# Side-chain edits in a minibinder against an ESX-1 secretion-associated protein

A histidine stands out among the largely nonpolar residues of this helical site on an ESX-1 secretion-associated protein from Mycobacteriaceae. A 63-residue minibinder meets the site with its second and third helices and a loop. All structures and binding effects described here are computed estimates that only experiments could confirm.

Target sequence: MSADAFLNAMDDLFGAARQHGVSHSDTVRGMTPPPAPANWQSRAAEHLQERTQSLSRTNAAFAAEDDRVRSRVDAVSAAVNQGKTQMTSIKTDYRINRARLASVPNDPEVAARIAQLDRVRMQDGANTVQHTQSNLSAAMR

Starting binder: SADFDFDEFFEEFEEEFEEDDDDEDKDLKKIYKAFKFVAKAPQLGLDEDELKRVFKKAARKLA

The two are predicted to dock like this:
């Protein structure tokens, strides 16, 4: 039983997660309206001042909500990227070691070592997914 | 190896995905649920082909 197909399928999961929106989103553009002229005393000046204050509070609320979402996106992206890096290391090490063992054909002891390598590296991949899930749970708190 | 009902397993997975609603963090929830669900797959004693199918379907749900 070869671990190649299993590890490739896991690597695809991390790749799909990276594409699906774990990248940093564009920032919400906050705008500070200009202050009213010092000697502007008309009803229009009062409405502009009230509108300006309402826009400022609304922009501050959006900025605070965007900061919370952005912090979670960054933490999720970091967790997924860490898991992807671990999967790359597991796949690279597996392929090098399996190729070395496979260069010795028709030896039952070598075949047993290949089977053990397949099993251990599949477990390493499954553990990487479990560790990523744990890190995602922490990031989503 | 014991018989495993893939259709029943993925019906539970699809039900968790479909609980998604109009929450602000839809994409983050999809990623979390997919990894959470797939993280449980090794505990089911699946062989290589069955585990590959689980992860392949999870990747399709994210796409």
């Amino acid at each position: 039983m070869s671990a190649d197909a299993f590890l490739n399928a896991m690597d695809d999961l991390f790749g799909a997660a990276r594409q699906h929106g774990v990248s940093h989103s564009d920032t919400v553009r906050g705008m500070t309206p200009p202050p009213a002229p010092a000697n502007w005393q008309s009803r229009a000046a009062e409405h502009l001042q009230e509108r300006t204050q309402s826009l400022s509070r609304t922009n501050a609320a959006f900025a605070a909500e965007d900061d919370r979402v952005r912090s979670r996106v960054d933490a999720v992206s970091a967790a997924v990227n860490q898991g992807k890096t671990q999967m790359t290391s597991i796949k690279t090490d597996y392929r090098i070691n399996r190729a070395r063992l496979a260069s010795v054909p028709n030896d039952p002891e070598v075949a047993a070592r290949i089977a053990q390598l397949d099993r251990v590296r599949m477990q390493d991949g499954a553990n990487t997914v479990q560790h990523t899930q744990s890190n995602l749970s922490a990031a989503m708190r | 190896s014991a018989d495993f009902d893939f259709d029943e397993f993925f019906e539970e997975f699809e039900e968790e995905f479909e609980e998604d609603d109009d929450d602000e963090d839809k994409d983050l929830k999809k990623i979390y649920k997919a990894f959470k669900f797939v993280a449980k797959a090794p505990q089911l004693g699946l062989d290589e082909d069955e585990l590959k199918r689980v992860f392949k379907k999870a990747a399709r749900k994210l796409a």

Each step edits the parent, meaning the best design so far, and is compared with it. Residues belong to the binder unless labelled as the target's.

## The central hydrophobic patch

Step 1 applies E24L+L28A+F35I. Loop residue E24 lies near the like-charged target E65. In helix 2, L28 rests against target R72, V73, V76 and M140, while F35 sits among target L13, F14, A17, T132, Q133 and L136. The combination is predicted to be very harmful. The variant cannot be placed reliably on the target, so its contacts are unknown. Shrinking two well-packed side chains probably removes much nonpolar surface, although no single edit can be blamed.

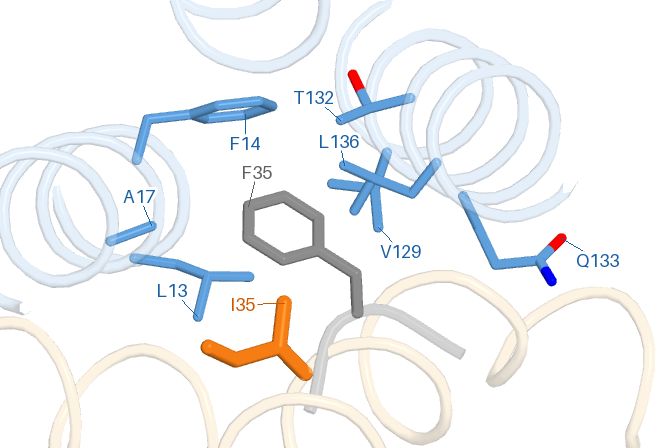
F35I is laid onto the parent's pose, with the old side chain gray, the new one orange and target residues, including L13, F14 and L136, blue. These views use one predicted model apiece and draw its polar contacts as dashes; the discussion ignores those that don't recur across predictions.

Step 2 introduces F35Y+F55L+L62M. F35 occupies the central patch, and in helix 3 F55 covers target F6, A9 and M10, while L62 touches target A16 and A17 and makes a backbone hydrogen bond to target H20. This set is also predicted to be strongly harmful. No dependable binding mode emerges. Burying a tyrosine hydroxyl could be costly, but the helix 3 edits may matter as much.

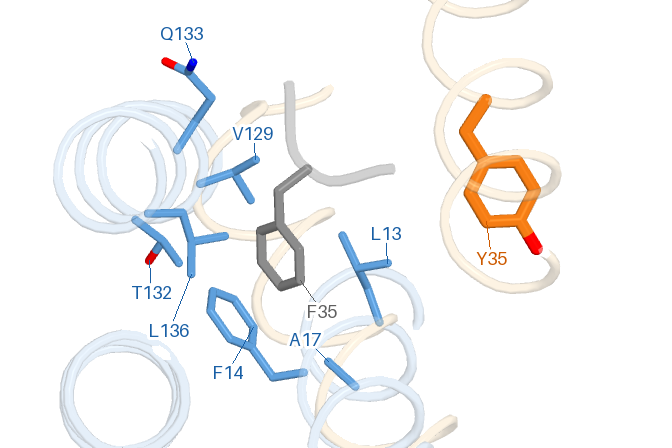
F35Y is overlaid on the parent's pose beside target L13, F14, T132 and L136.

In step 3, F35M+K36R+F55Y changes the same two phenylalanines along with K36, which leans on target Q133. The predicted effect is again very harmful, and the starting design remains the parent. The modelled placement is too uncertain to assign contacts. Flexible methionine may substitute poorly for a rigid ring, though its effect is not isolated.

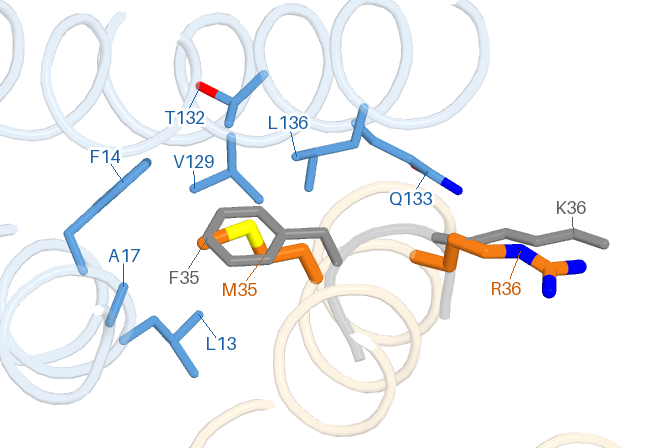
F35M and K36R appear with target L13, F14, Q133 and L136.

## Helix 3 at the target's N terminus

Step 4 combines Y32A+E48P+K52I. Y32 lies against target L136, S137 and M140, E48 against target M1 and M122, and K52 against target A5. Together the edits are predicted to be helpful, and all are carried forward. I52 reaches target M1, A5, F6 and A9, P48 keeps the glutamate's partners, and A32 only grazes target L136 and M140. Replacing charged residues with nonpolar ones plausibly suits this hydrophobic end of the site, and the tyrosine appears dispensable in this combination.

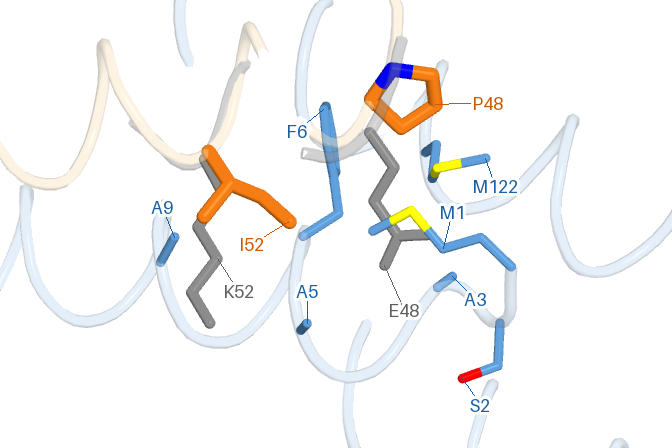
K52I and E48P are shown with target M1, A5, F6, A9 and M122.

Step 5 makes the single edit L51I, at a leucine touching target F6. It is predicted to be helpful and enters the parent. I51 still touches target F6, while F55 loses that contact. Farther away, D27 gains a hydrogen bond to target H20 and Q43 gains one to target Q130. Moving the side chain's branch point may subtly reseat the binder, since the local contact alone does not explain the gain.

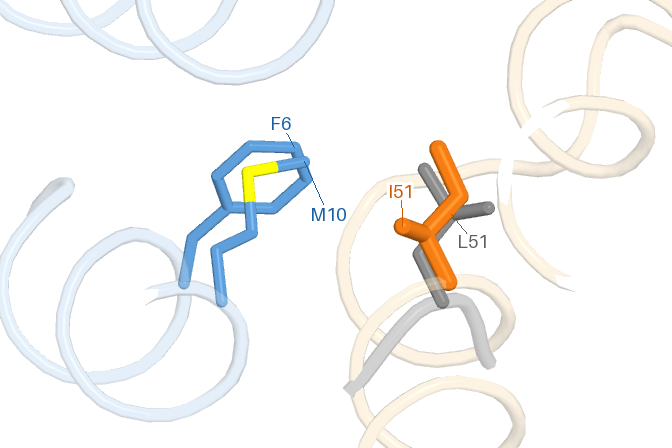
L51I is shown beside target F6 and M10.

## The central patch and target H20

Step 6 tests F35T+F55L+L62F. F35 holds its central position, F55 now contacts target A9, M10, L13 and V129, and L62 lies against target A16, A17 and H20. These edits are predicted to be severely harmful, and no reliable pose results. Small, polar threonine is unlikely to fill the ring's space. This variant and those of steps 1 to 3 all lack F35, which suggests an anchoring role, although each carries other edits too.

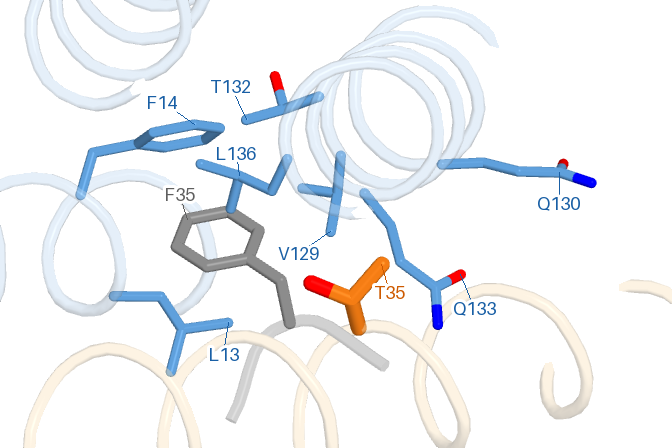
F35T appears among target L13, F14, T132, Q133 and L136.

Step 7 consists of I31H, at a helix 2 residue nestled against target A17, H20, V76 and L136. On its own, this edit is predicted to be very harmful. H31 forms a hydrogen bond to the backbone of target A17 but loses target L136, and the bond between D27 and target H20 disappears. The new hydrogen bond apparently cannot pay for placing a polar ring in mostly nonpolar surroundings.

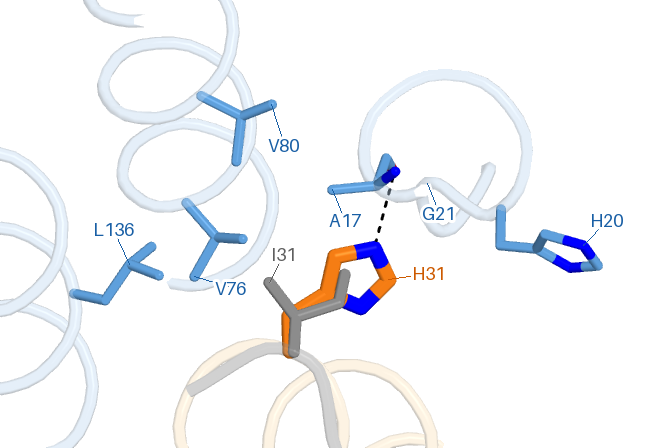
I31H is shown with target A17, H20, V76 and L136.

## The ends of the interface and the supporting helix

Step 8 applies A32S+I51L+I52K. A32 skims target L136 and M140, I51 touches target F6, and I52 spans target M1, A5, F6 and A9. The set is predicted to be harmful. S32 and L51 keep the same neighbours, but K52 reaches only target A5 and F6, and Q43 loses its hydrogen bond. Two edits restore starting residues, so the result supports a preference for isoleucine at this end.

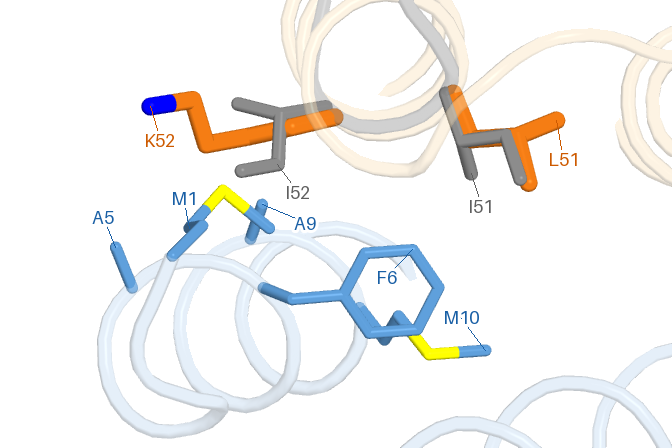
I52K and I51L appear beside target M1, A5, F6 and A9.

In step 9, E8A+F17L alters two helix 1 residues that have no persistent contact with the target. The pair is predicted to be helpful and is retained. Neither new residue engages the target, although K30 now rests on target H20. An indirect effect on the binder's fold is possible, but the contacts do not establish a cause.

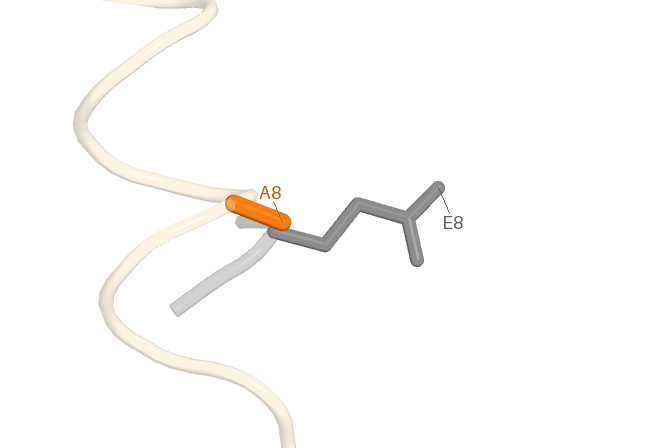
E8A is shown with no target residue close enough to draw.

Step 10 pairs L28I+I52F. L28 sits against target R72, V73, V76 and M140, and I52 against target A5, F6 and A9. The predicted outcome is harmful. I28 keeps the leucine's partners, whereas F52 exchanges target F6 for target M1, which P48 no longer touches. The ring may crowd this end, or β-branching may fit position 28 poorly; the two effects cannot be separated.

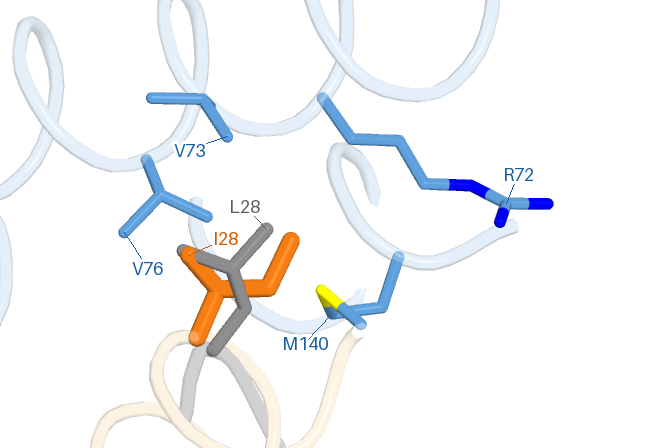
L28I is shown against target R72, V73, V76 and M140.

## The surface around target M10 and V129

Step 11 introduces P42I in helix 2, where the proline only brushes target A126. The edit is predicted to be harmless but brings no advantage, so the parent stands. I42 settles against target A126 and V129, while Q43 loses its hydrogen bond to target Q130. The added packing and the lost bond may offset each other.

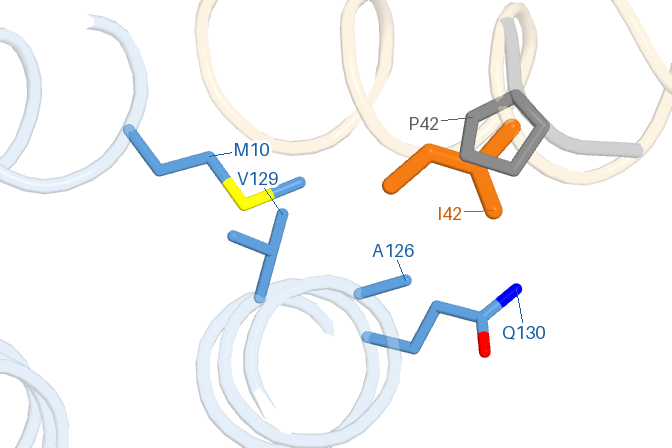
P42I appears with target M10, A126, V129 and Q130.

Step 12 makes F55A, replacing a ring that contacts target A9, M10, L13 and V129. This edit is predicted to be helpful and gives the new parent. A55 touches only target A9, but V38 gains target M10 and V129, and A39 gains packing against target Q130. Removing the ring seems to let helix 2 settle onto the surface it covered. A side chain with many neighbours is therefore not necessarily the best fit.

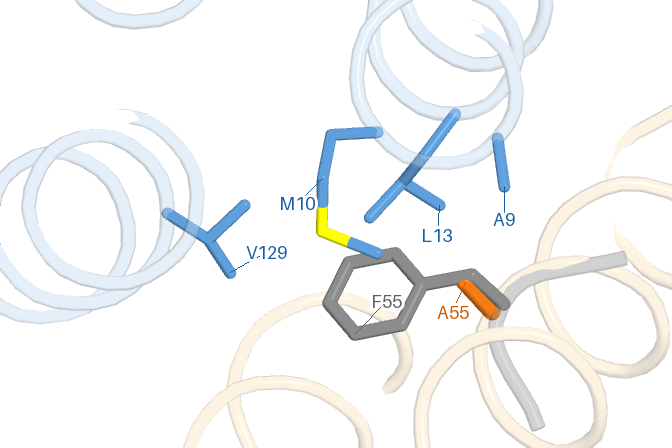
F55A is shown beside target A9, M10, L13 and V129.

## The patch around target V76

Step 13 applies L28M+A59M. L28 contacts target R72, V73, V76 and M140, and A59 in helix 3 touches target L13. With little net change, the pair is predicted to be harmless and is not adopted. M28 keeps those partners except target R72, M59 extends across target D12, L13 and A16, and A55 loses target A9. Methionine probably preserves enough of leucine's length and nonpolar character.

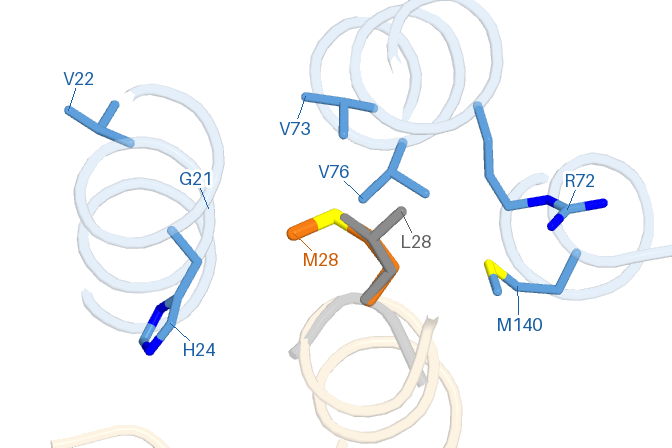
L28M is shown with target R72, V73, V76 and M140.

Step 14 combines D27Y+L28K+I52L. D27 makes glancing contact with target H20 and S23, L28 fills the patch around target V76, and I52 lies on target A5, F6 and A9. The edits are predicted to be harmful. Y27 reaches target G21, H24 and S25, and L52 adds target M1. However, K28 loses target R72 and V73, and the salt bridge from D25 to target R72 breaks. A positive charge on a nonpolar patch beside an arginine is a plausible cause, though it is not tested alone.

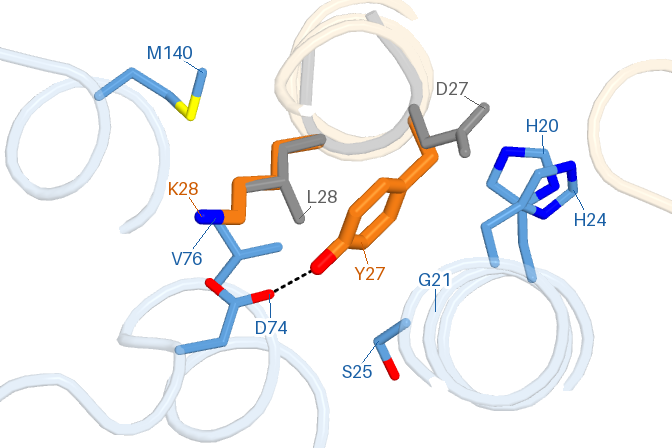
L28K and D27Y appear with target H20, G21, H24, V76 and M140.

In step 15, D27Q+I31R changes the lightly engaged D27 together with I31, which touches target H20, V76 and L136. A harmful effect is predicted. Q27 has no lasting contact, and R31 leaves the isoleucine's partners for target A17, bonding to its backbone. As with histidine, a polar bond seems a poor trade for nonpolar packing here.

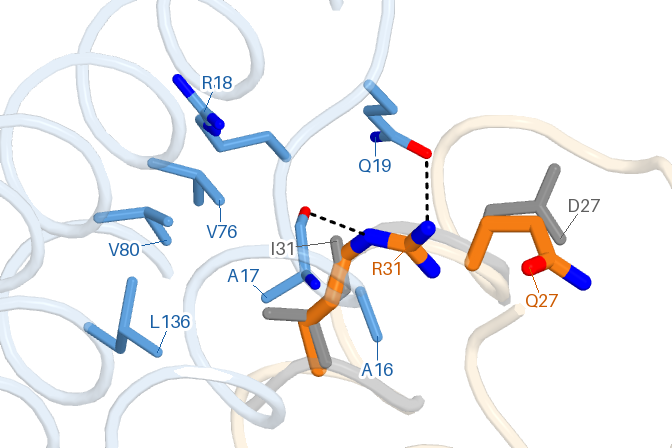
I31R and D27Q are shown near target A17, V76 and L136.

Step 16 makes I31V alone, at the same isoleucine between target H20, V76 and L136. This substitution is predicted to be harmless, with no gain to displace the parent. V31 retains only target H20. Since losing the other contacts costs little, the penalties seen with histidine and arginine more likely reflect polarity or bulk than lost packing alone.

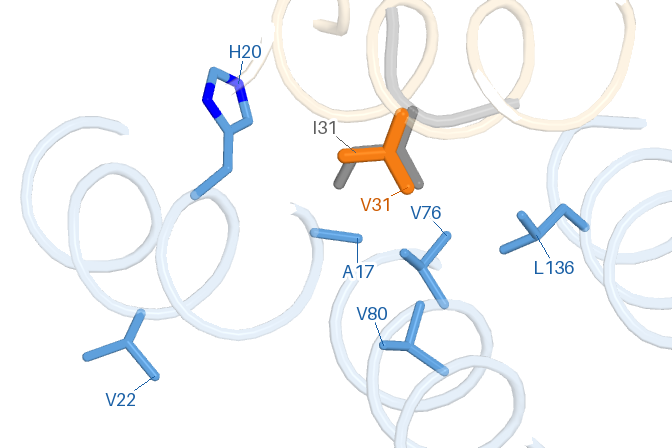
I31V is shown among target A17, H20, V76 and L136.

## The binder loop and the rim near target Q130

Step 17 introduces E18D+E24F+V38I. E18 in helix 1 has no regular target partner, E24 lies near target E65, and V38 rests on target M10, L13 and V129. The combination is predicted to be highly harmful. D18 stays off the target, F24 contacts target V28 and V69, I38 keeps the valine's partners, and Q43 loses its hydrogen bond. These contacts do not explain so large a penalty, although crowding at position 38 is one possibility.

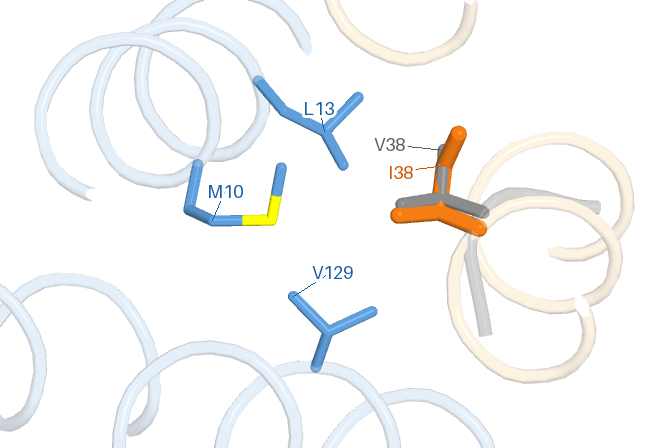
V38I appears against target M10, L13 and V129.

Step 18 pairs Q43R+A55W. Q43 is hydrogen-bonded to target Q130, and A55 touches target A9. In the prediction, the pair is harmful. R43 only skims target Q130 and Q133, while W55 spreads over target F6, A9, M10, A126 and V129, and V38 loses target M10. The bulky ring may obstruct the close approach of helix 2, consistent with step 12, though the arginine could contribute.

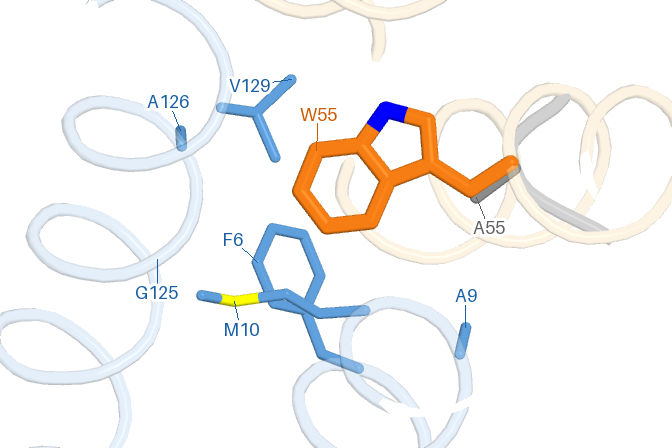
A55W is shown with target F6, A9, M10, A126 and V129.

Step 19 applies D25Q+P42V+A55I. D25 forms a salt bridge with target R72 and touches target M140, P42 grazes target A126, and A55 contacts target A9. The set is predicted to be harmless, about level with the parent, which is kept. Q25 hydrogen-bonds to target R72, V42 meets target A126 and Q130, and I55 covers target A9 and M10. Meanwhile V38 loses target M10, and A39 and Q43 lose their interactions with target Q130. The gains and losses appear to balance.

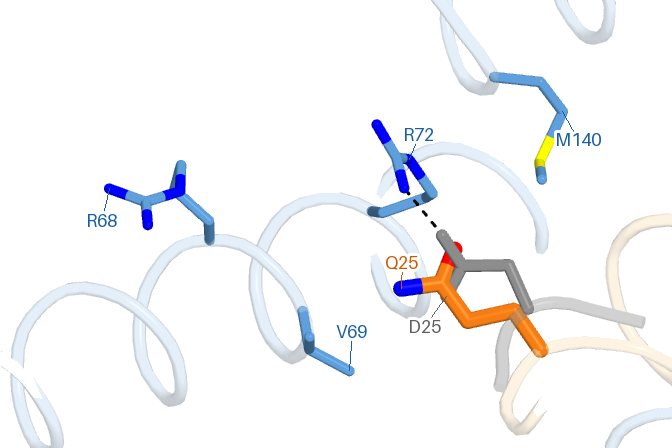
D25Q is shown beside target R68, V69, R72 and M140.

## The whole interface

The best design overall comes from step 12 and carries E8A+F17L+Y32A+E48P+L51I+K52I+F55A. Together these edits are predicted to be very helpful relative to the start, and the interface is modelled with confidence.

Final binder: SADFDFDAFFEEFEEELEEDDDDEDKDLKKIAKAFKFVAKAPQLGLDPDEIIRVAKKAARKLA

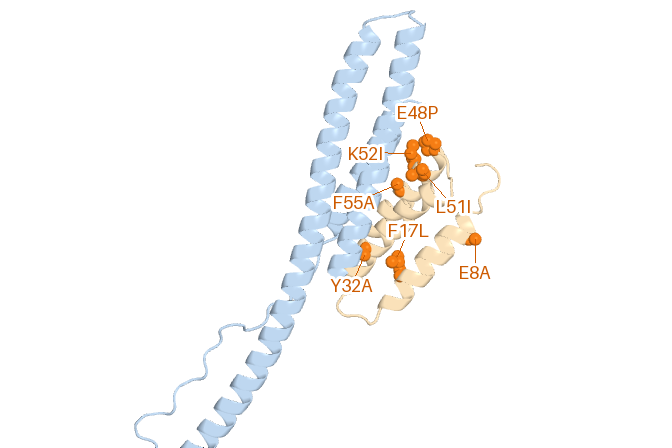
The final complex shows the target in pale blue and the binder in pale orange, with side chains that differ from the start as orange spheres.

The predictions favor a nonpolar face across helices 2 and 3. F35 appears to anchor its centre against target L13, F14 and L136. Position 28 suits leucine or methionine near target V73 and V76, and position 31 suits isoleucine or valine beside target H20. At the target's N terminus, the favored set is P48, I51 and I52. Alanine at position 55 leaves V38 room to reach target M10 and V129, while L62 covers target A16, A17 and H20, though its own contribution is never isolated. The polar links from D25 to target R72 and from Q43 to target Q130 seem more exchangeable.

The predictions argue against bulky polar residues at position 31 and large rings at position 55. On the evidence of combined edits, they also disfavor replacing F35 or placing lysine at position 28 or 52. Overall, they favor side chains sized to let both helices lie against the target over those that simply add contacts.